A nanobody against a cyanobacterial DUF2283 protein

The target was a DUF2283 domain-containing protein from Cyanophyceae, and the sequence used may be a single domain of it. The binder was a 120-residue nanobody (VHH). All structures and binding outcomes described here came from computation, not measurement.

Target sequence: MSFQINYDQEVDAAYFRLENETVLDSEEIADGIIVDYNQHNKIVGVELLGVKTINLGNLAVLIPLLPESFKAQIKDFFSLEFKTIEKSTY

Starting nanobody: QVQLVETGGGLVQAGGSLRLSCAASGNISRIIKTGWFRQAPGKQRELVAAISREGIADYADSVKGRFTISRDNTKGSVYLQMNSLKPEDTAVYYCAASNRFVLTRSNAYWGRGTQVTVSS

Numbering runs sequentially along each chain, not by an antibody scheme. The site lay mostly on the target's strands, with some loop residues. It combined nonpolar and aromatic residues (Val11, Ala13, Ala14, Tyr15, Val23, Ile34) with acidic ones (Asp8, Glu10, Glu28, Glu47). The starting nanobody met it with Ile32 in CDR1, Arg53 and Glu54 in CDR2, and Arg100, Phe101 and Val102 in CDR3. Each mutant carried one swap and was compared with the working design, meaning the best design up to that point.

R53K changed a CDR2 arginine that formed salt bridges with the target's Asp8 and Glu10 and lay against Glu10 and Val11. Predicted affinity fell, and the swap was dropped. The mutant could not be placed reliably on the target. Lysine keeps the positive charge, so the loss suggests that arginine's longer reach and broad guanidinium group mattered for bridging the acids.

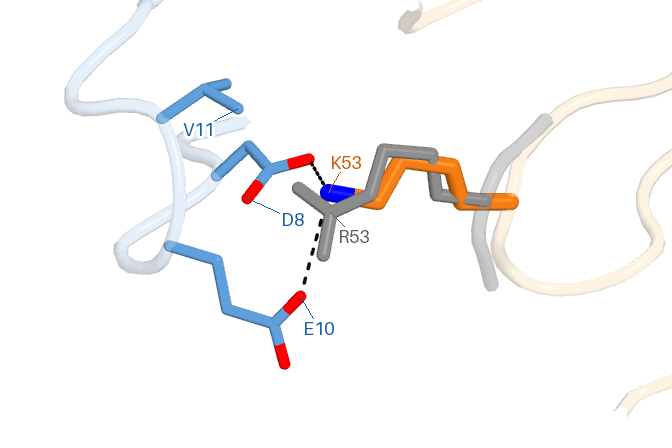
R53K beside the target's Asp8, Glu10 and Val11, with the old side chain gray, the new one orange and target residues blue. In every panel, a dashed line is a polar contact in that particular model; some don't hold up in repeat predictions, and the text doesn't count them.

V102L lengthened the CDR3 valine that rested against the target's Tyr15 and Val23. This mutant underperformed in silico and was set aside. Its binding mode was uncertain, leaving no contacts to interpret. Leucine is also nonpolar, but it is larger and branches farther from the backbone, which may have fitted this spot less well.

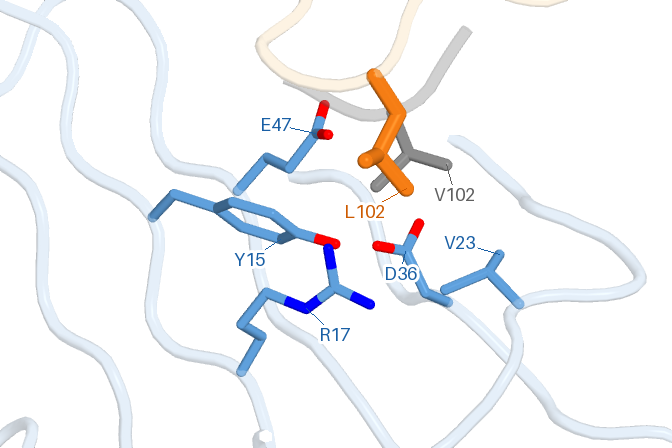
V102L with the target's Tyr15, Val23 and nearby residues.

F101L replaced the CDR3 phenylalanine that lay across the target's Ala13, Ala14, Tyr15 and Glu47 and made a backbone hydrogen bond to Glu47. Predicted affinity fell sharply, so Phe101 stayed. No dependable complex emerged. Small alanine side chains leave room for a flat ring to lie close to a strand, and leucine probably could not cover the same surface.

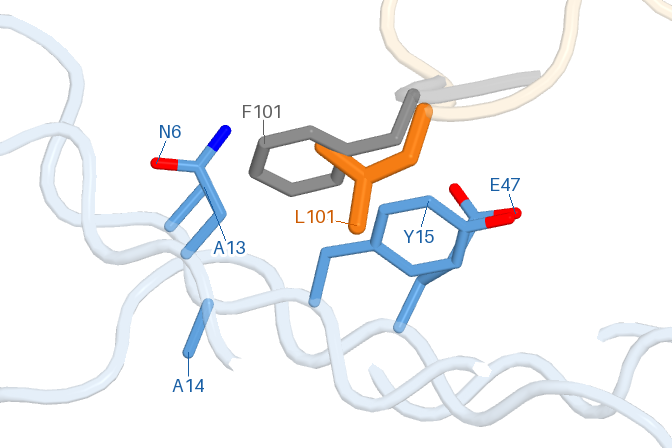
F101L laid onto the earlier design's pose, with the target's Ala13, Ala14, Tyr15 and Glu47.

E54Q removed the charge from a CDR2 glutamate that sat close to the target's Asp8, which is also negative. Predicted affinity was about the same, and the working design kept Glu54. The glutamine hydrogen-bonded to Asp8. Trading a repulsion for a hydrogen bond looks favorable on paper, and the contacts do not explain why it brought no gain.

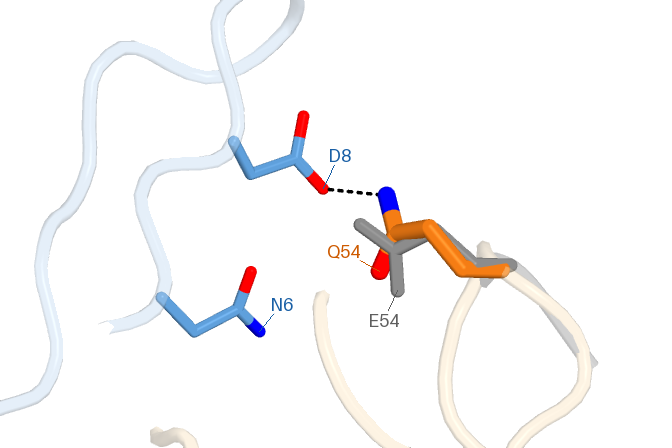
E54Q near the target's Asn6 and Asp8.

T104L altered a CDR3 threonine that had no consistent contact with the target. The mutant outperformed the starting nanobody in silico and became the working design. Leu104 lay against the target's Asp25. The longer side chain probably reached surface that threonine could not and extended the interface, since even an acidic residue offers carbon atoms to rest against.

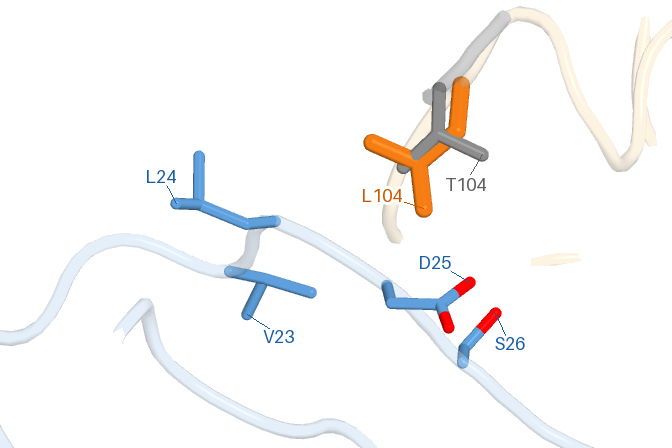
T104L beside the target's Val23, Leu24, Asp25 and Ser26.

V102I added one carbon to the binder's valine next to the target's Tyr15 and Val23. Predicted affinity fell, and the valine was retained. Ile102 touched the same residues, so the contacts alone do not account for the drop. Isoleucine shares valine's branching near the backbone, which suggests that the extra bulk itself was unwelcome.

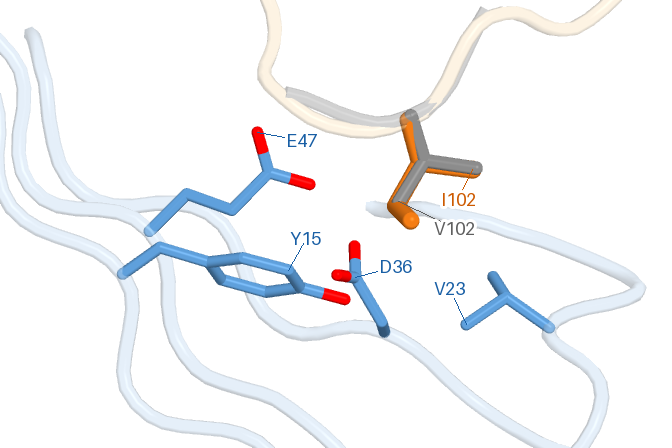
V102I with the target's Tyr15, Val23, Asp36 and Glu47.

F101L was then made in the design carrying Leu104, again removing the ring that covered the target's Ala13, Ala14, Tyr15 and Glu47. The mutant underperformed by a wide margin in silico and was discarded. As before, it had no trustworthy placement. The added contact at position 104 apparently could not make up for the missing ring.

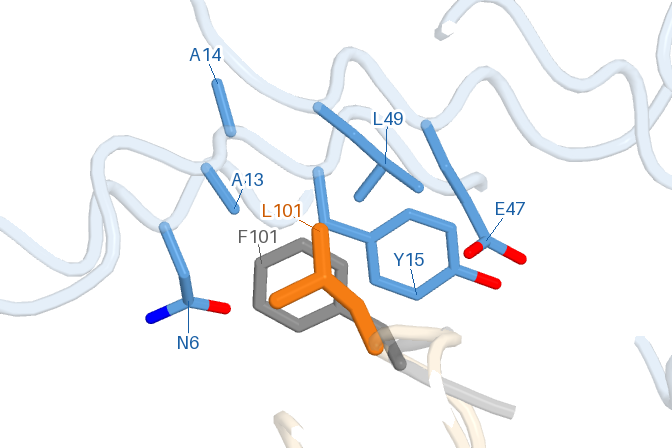
F101L among the target's Ala13, Ala14, Tyr15, Glu47 and Leu49.

R100G removed a CDR3 side chain that, in the working design, formed a salt bridge with the target's Glu28, hydrogen-bonded to Ser26 and leaned on Ile34. Predicted affinity fell, so Arg100 remained. Glycine managed only a faint contact with Glu47. The lost charge pairing and packing were the likely cause, although glycine may also have loosened the loop.

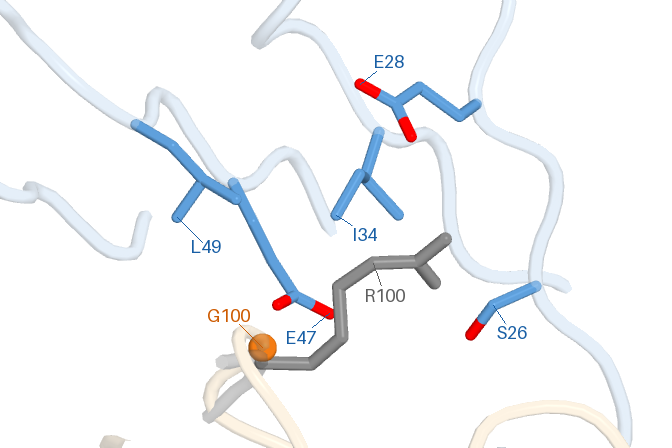
R100G with the target's Ser26, Glu28, Ile34 and Glu47.

N99Y put an aromatic ring in place of a CDR3 asparagine that only grazed the target's Leu49. The mutant performed about as well as the working design in silico and was not adopted. Tyr99 had the same marginal contact with Leu49, so the larger side chain seemed to find no useful new surface.

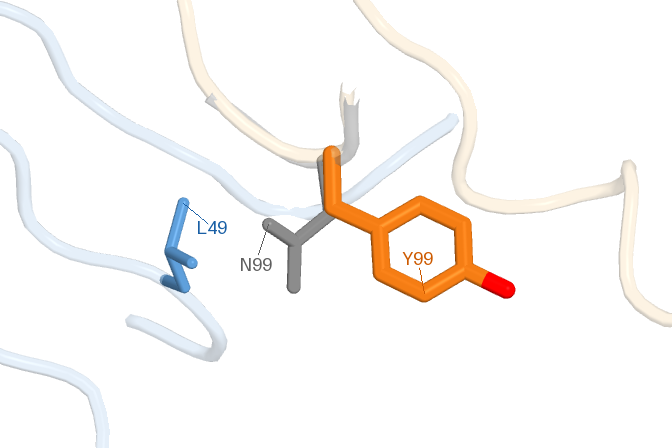
N99Y near the target's Leu49.

F101I put a branched aliphatic side chain where the binder's ring met the target's Ala13, Ala14, Tyr15 and Glu47. A large fall in predicted affinity followed, and the swap was rejected. The model did not settle on a convincing complex. Together with the leucine results, this suggested that nonpolar character alone was not enough here.

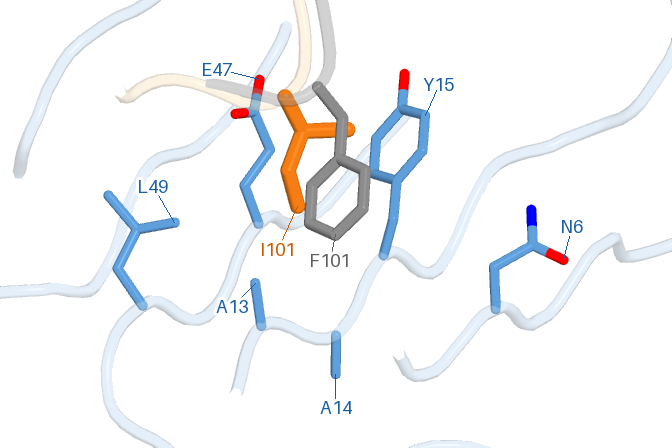
F101I with the target's Ala13, Ala14, Tyr15 and Glu47.

I32L rearranged the branching of a CDR1 side chain that touched only the target's Val11. Predicted affinity rose, and this mutant, carrying T104L+I32L, became the working design. Leu32 kept the Val11 contact and also reached Asp8 and Ala13. The two residues are isomers, so the gain probably came from shape, with leucine's forked end spreading over more of the target.

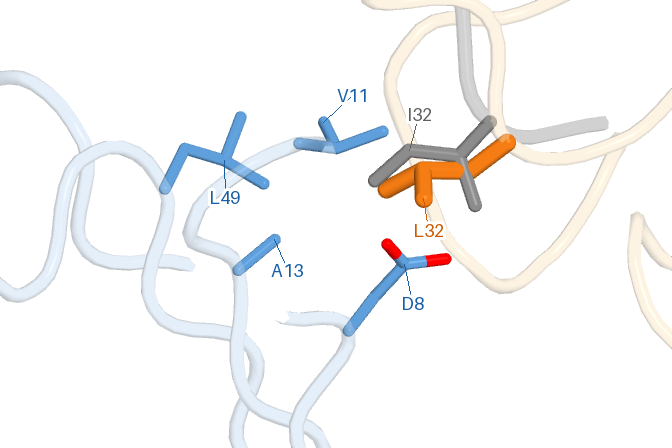
I32L beside the target's Asp8, Val11, Ala13 and Leu49.

V102T exchanged a methyl group for a hydroxyl on the binder's valine, which sat against the target's Tyr15 and Val23. In silico the mutant underperformed, and it was not carried forward. Thr102 still touched Val23 and gained a hydrogen bond to Glu47, while the binder's Leu104 picked up a contact with Val23. The packing against Tyr15 was gone, however. Threonine is close to valine in size, so the nonpolar contact was probably worth more than the new hydrogen bond.

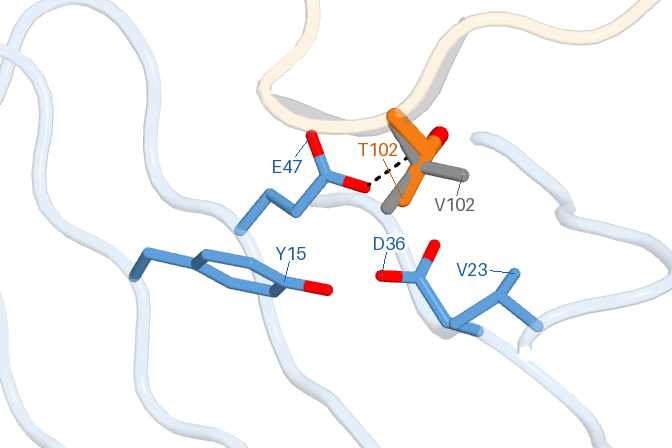
V102T with the target's Tyr15, Val23, Asp36 and Glu47.

F101Q introduced a flexible polar side chain where the phenylalanine spanned the target's Ala13, Ala14, Tyr15 and Glu47. Predicted affinity fell steeply, and the working design stood. Gln101 kept the backbone hydrogen bond and the contacts with Tyr15 and Glu47, but lost both alanines. The binder's Leu32 and Arg53 also stopped packing against the target's Asp8. The ring therefore seemed both to cover the alanines and to help seat the other loops.

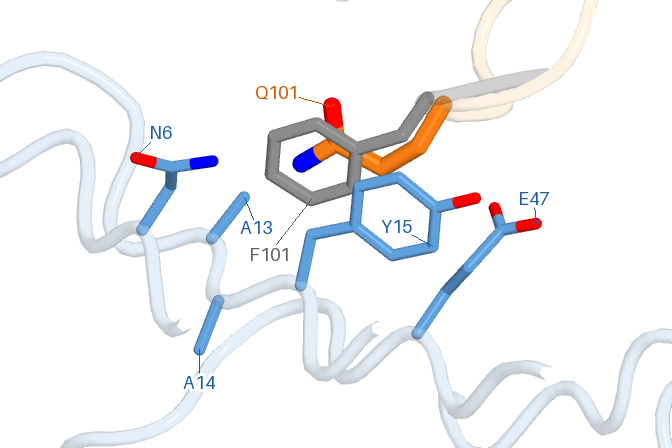
F101Q among the target's Asn6, Ala13, Ala14, Tyr15 and Glu47.

F101W enlarged the binder's ring over the target's Ala13, Ala14, Tyr15 and Glu47. Predicted affinity was essentially unchanged, and phenylalanine stayed in the working design. Trp101 preserved the earlier contacts, reached Asn6 and Asp8 as well, and added a hydrogen bond to the backbone of Ala14. A flat, largely nonpolar ring system could apparently do the same job, though the extra contacts brought no net benefit.

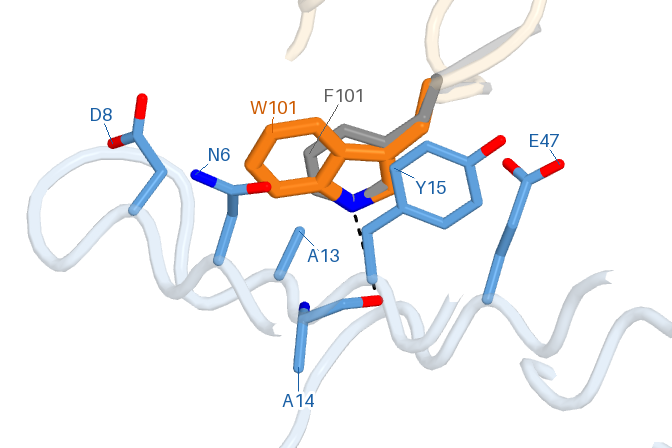
F101W with the target's Asn6, Asp8, Ala13, Ala14, Tyr15 and Glu47.

V102W placed the largest side chain where the binder's valine met the target's Tyr15 and Val23. This mutant badly underperformed in silico and was dropped. Trp102 still touched both residues and hydrogen-bonded to Tyr15, so lost contacts were not the explanation. Given the leucine and isoleucine results, the likeliest reading was that its bulk kept the loop from seating comfortably.

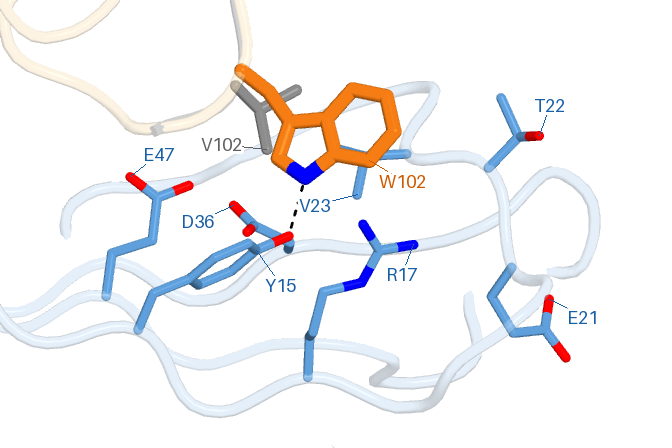
V102W with the target's Tyr15, Arg17, Val23 and surrounding residues.

F101Y added a hydroxyl to the binder's ring lying on the target's Ala13, Ala14, Tyr15 and Glu47. The fall in predicted affinity was large, and the swap was not kept. Tyr101 retained all of phenylalanine's contacts and gained a hydrogen bond to the backbone of Ala13, so the contacts do not explain the result. Size alone was an unlikely cause, because tryptophan had been tolerated. One possibility is that burying a polar group at the ring's tip cost more than its hydrogen bond returned.

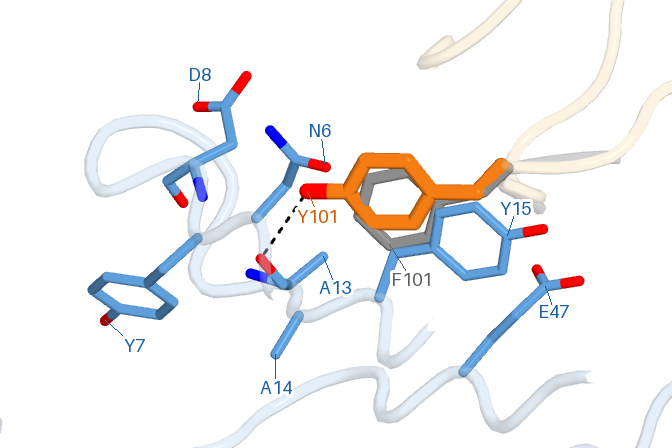
F101Y among the target's Asn6, Asp8, Ala13, Ala14, Tyr15 and Glu47.

V102Y substituted a phenolic ring for the binder's valine beside the target's Tyr15 and Val23. Predicted affinity fell heavily, leaving the working design as it was. How the mutant would sit on the target was unclear. The result matched that of tryptophan and supported the inference that this spot had little room to spare.

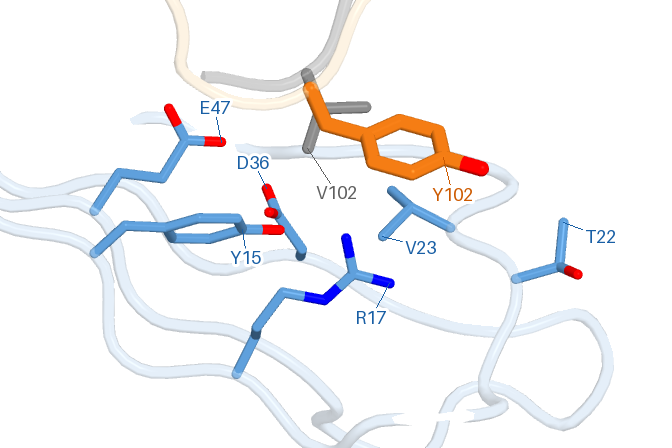
V102Y with the target's Tyr15, Arg17, Thr22 and Val23.

N99R gave a positive charge to the binder's asparagine that brushed the target's Leu49. The swap made no appreciable difference in silico, so Asn99 remained. Arg99 also just skimmed Leu49 and formed no salt bridge. Adding positive charge near an acidic site apparently did little without a partner in reach.

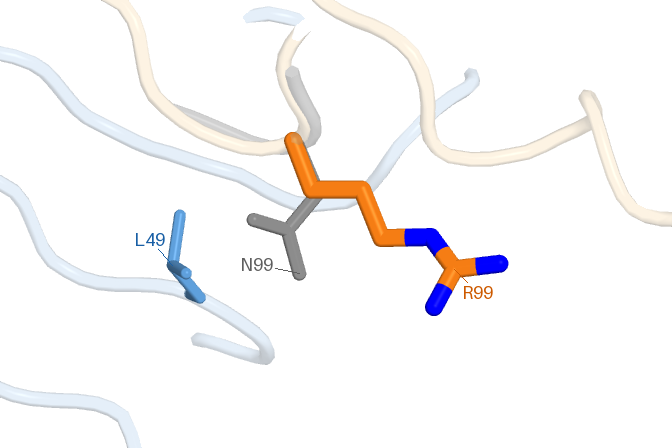
N99R near the target's Leu49.

F101G removed the whole side chain that covered the target's Ala13, Ala14, Tyr15 and Glu47. The mutant underperformed severely in silico and was discarded. It yielded no reliable binding mode. Glycine can still make backbone hydrogen bonds, but without the ring the loop probably lacked the anchor that held it near Glu47.

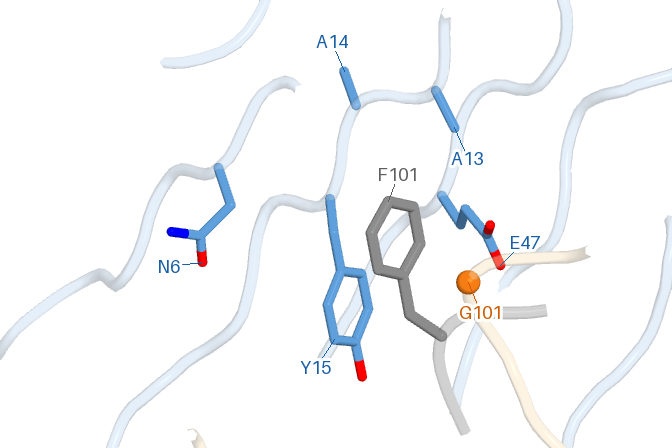
F101G with the target's Ala13, Ala14, Tyr15 and Glu47.

The best design overall was T104L+I32L. It far outperformed the starting nanobody in silico, and its interface was predicted with confidence.

Final nanobody: QVQLVETGGGLVQAGGSLRLSCAASGNISRILKTGWFRQAPGKQRELVAAISREGIADYADSVKGRFTISRDNTKGSVYLQMNSLKPEDTAVYYCAASNRFVLLRSNAYWGRGTQVTVSS

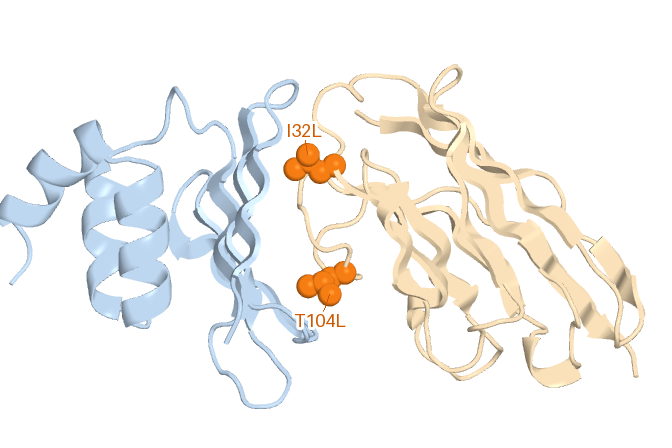
The whole final complex, with the target pale blue, the binder pale orange and the side chains changed by T104L+I32L as orange spheres.

The predictions favored a binder anchored by a flat, largely nonpolar ring at position 101, lying over the target's Ala13, Ala14, Tyr15 and Glu47. Phenylalanine and tryptophan served about equally, whereas leucine, isoleucine, glutamine, glycine and even tyrosine were very costly. Position 102 needed a small nonpolar side chain against the target's Tyr15 and Val23. Valine beat every replacement tried, and aromatic rings fared worst.

Around this core, the predictions favored arginine at binder position 53, facing the target's Asp8 and Glu10, and at position 100, facing Glu28 and Ile34. The gains came from leucines that widened the packing, at position 32 against the target's Asp8, Val11 and Ala13 and at position 104 against Asp25. Positions 54 and 99 were indifferent to the swaps tried. The changes to avoid were losing the ring at 101 or adding a hydroxyl to it, adding bulk or polarity at 102, and giving up either arginine. New hydrogen bonds were a poor guide, as none of the mutants whose new side chain made one improved predicted affinity.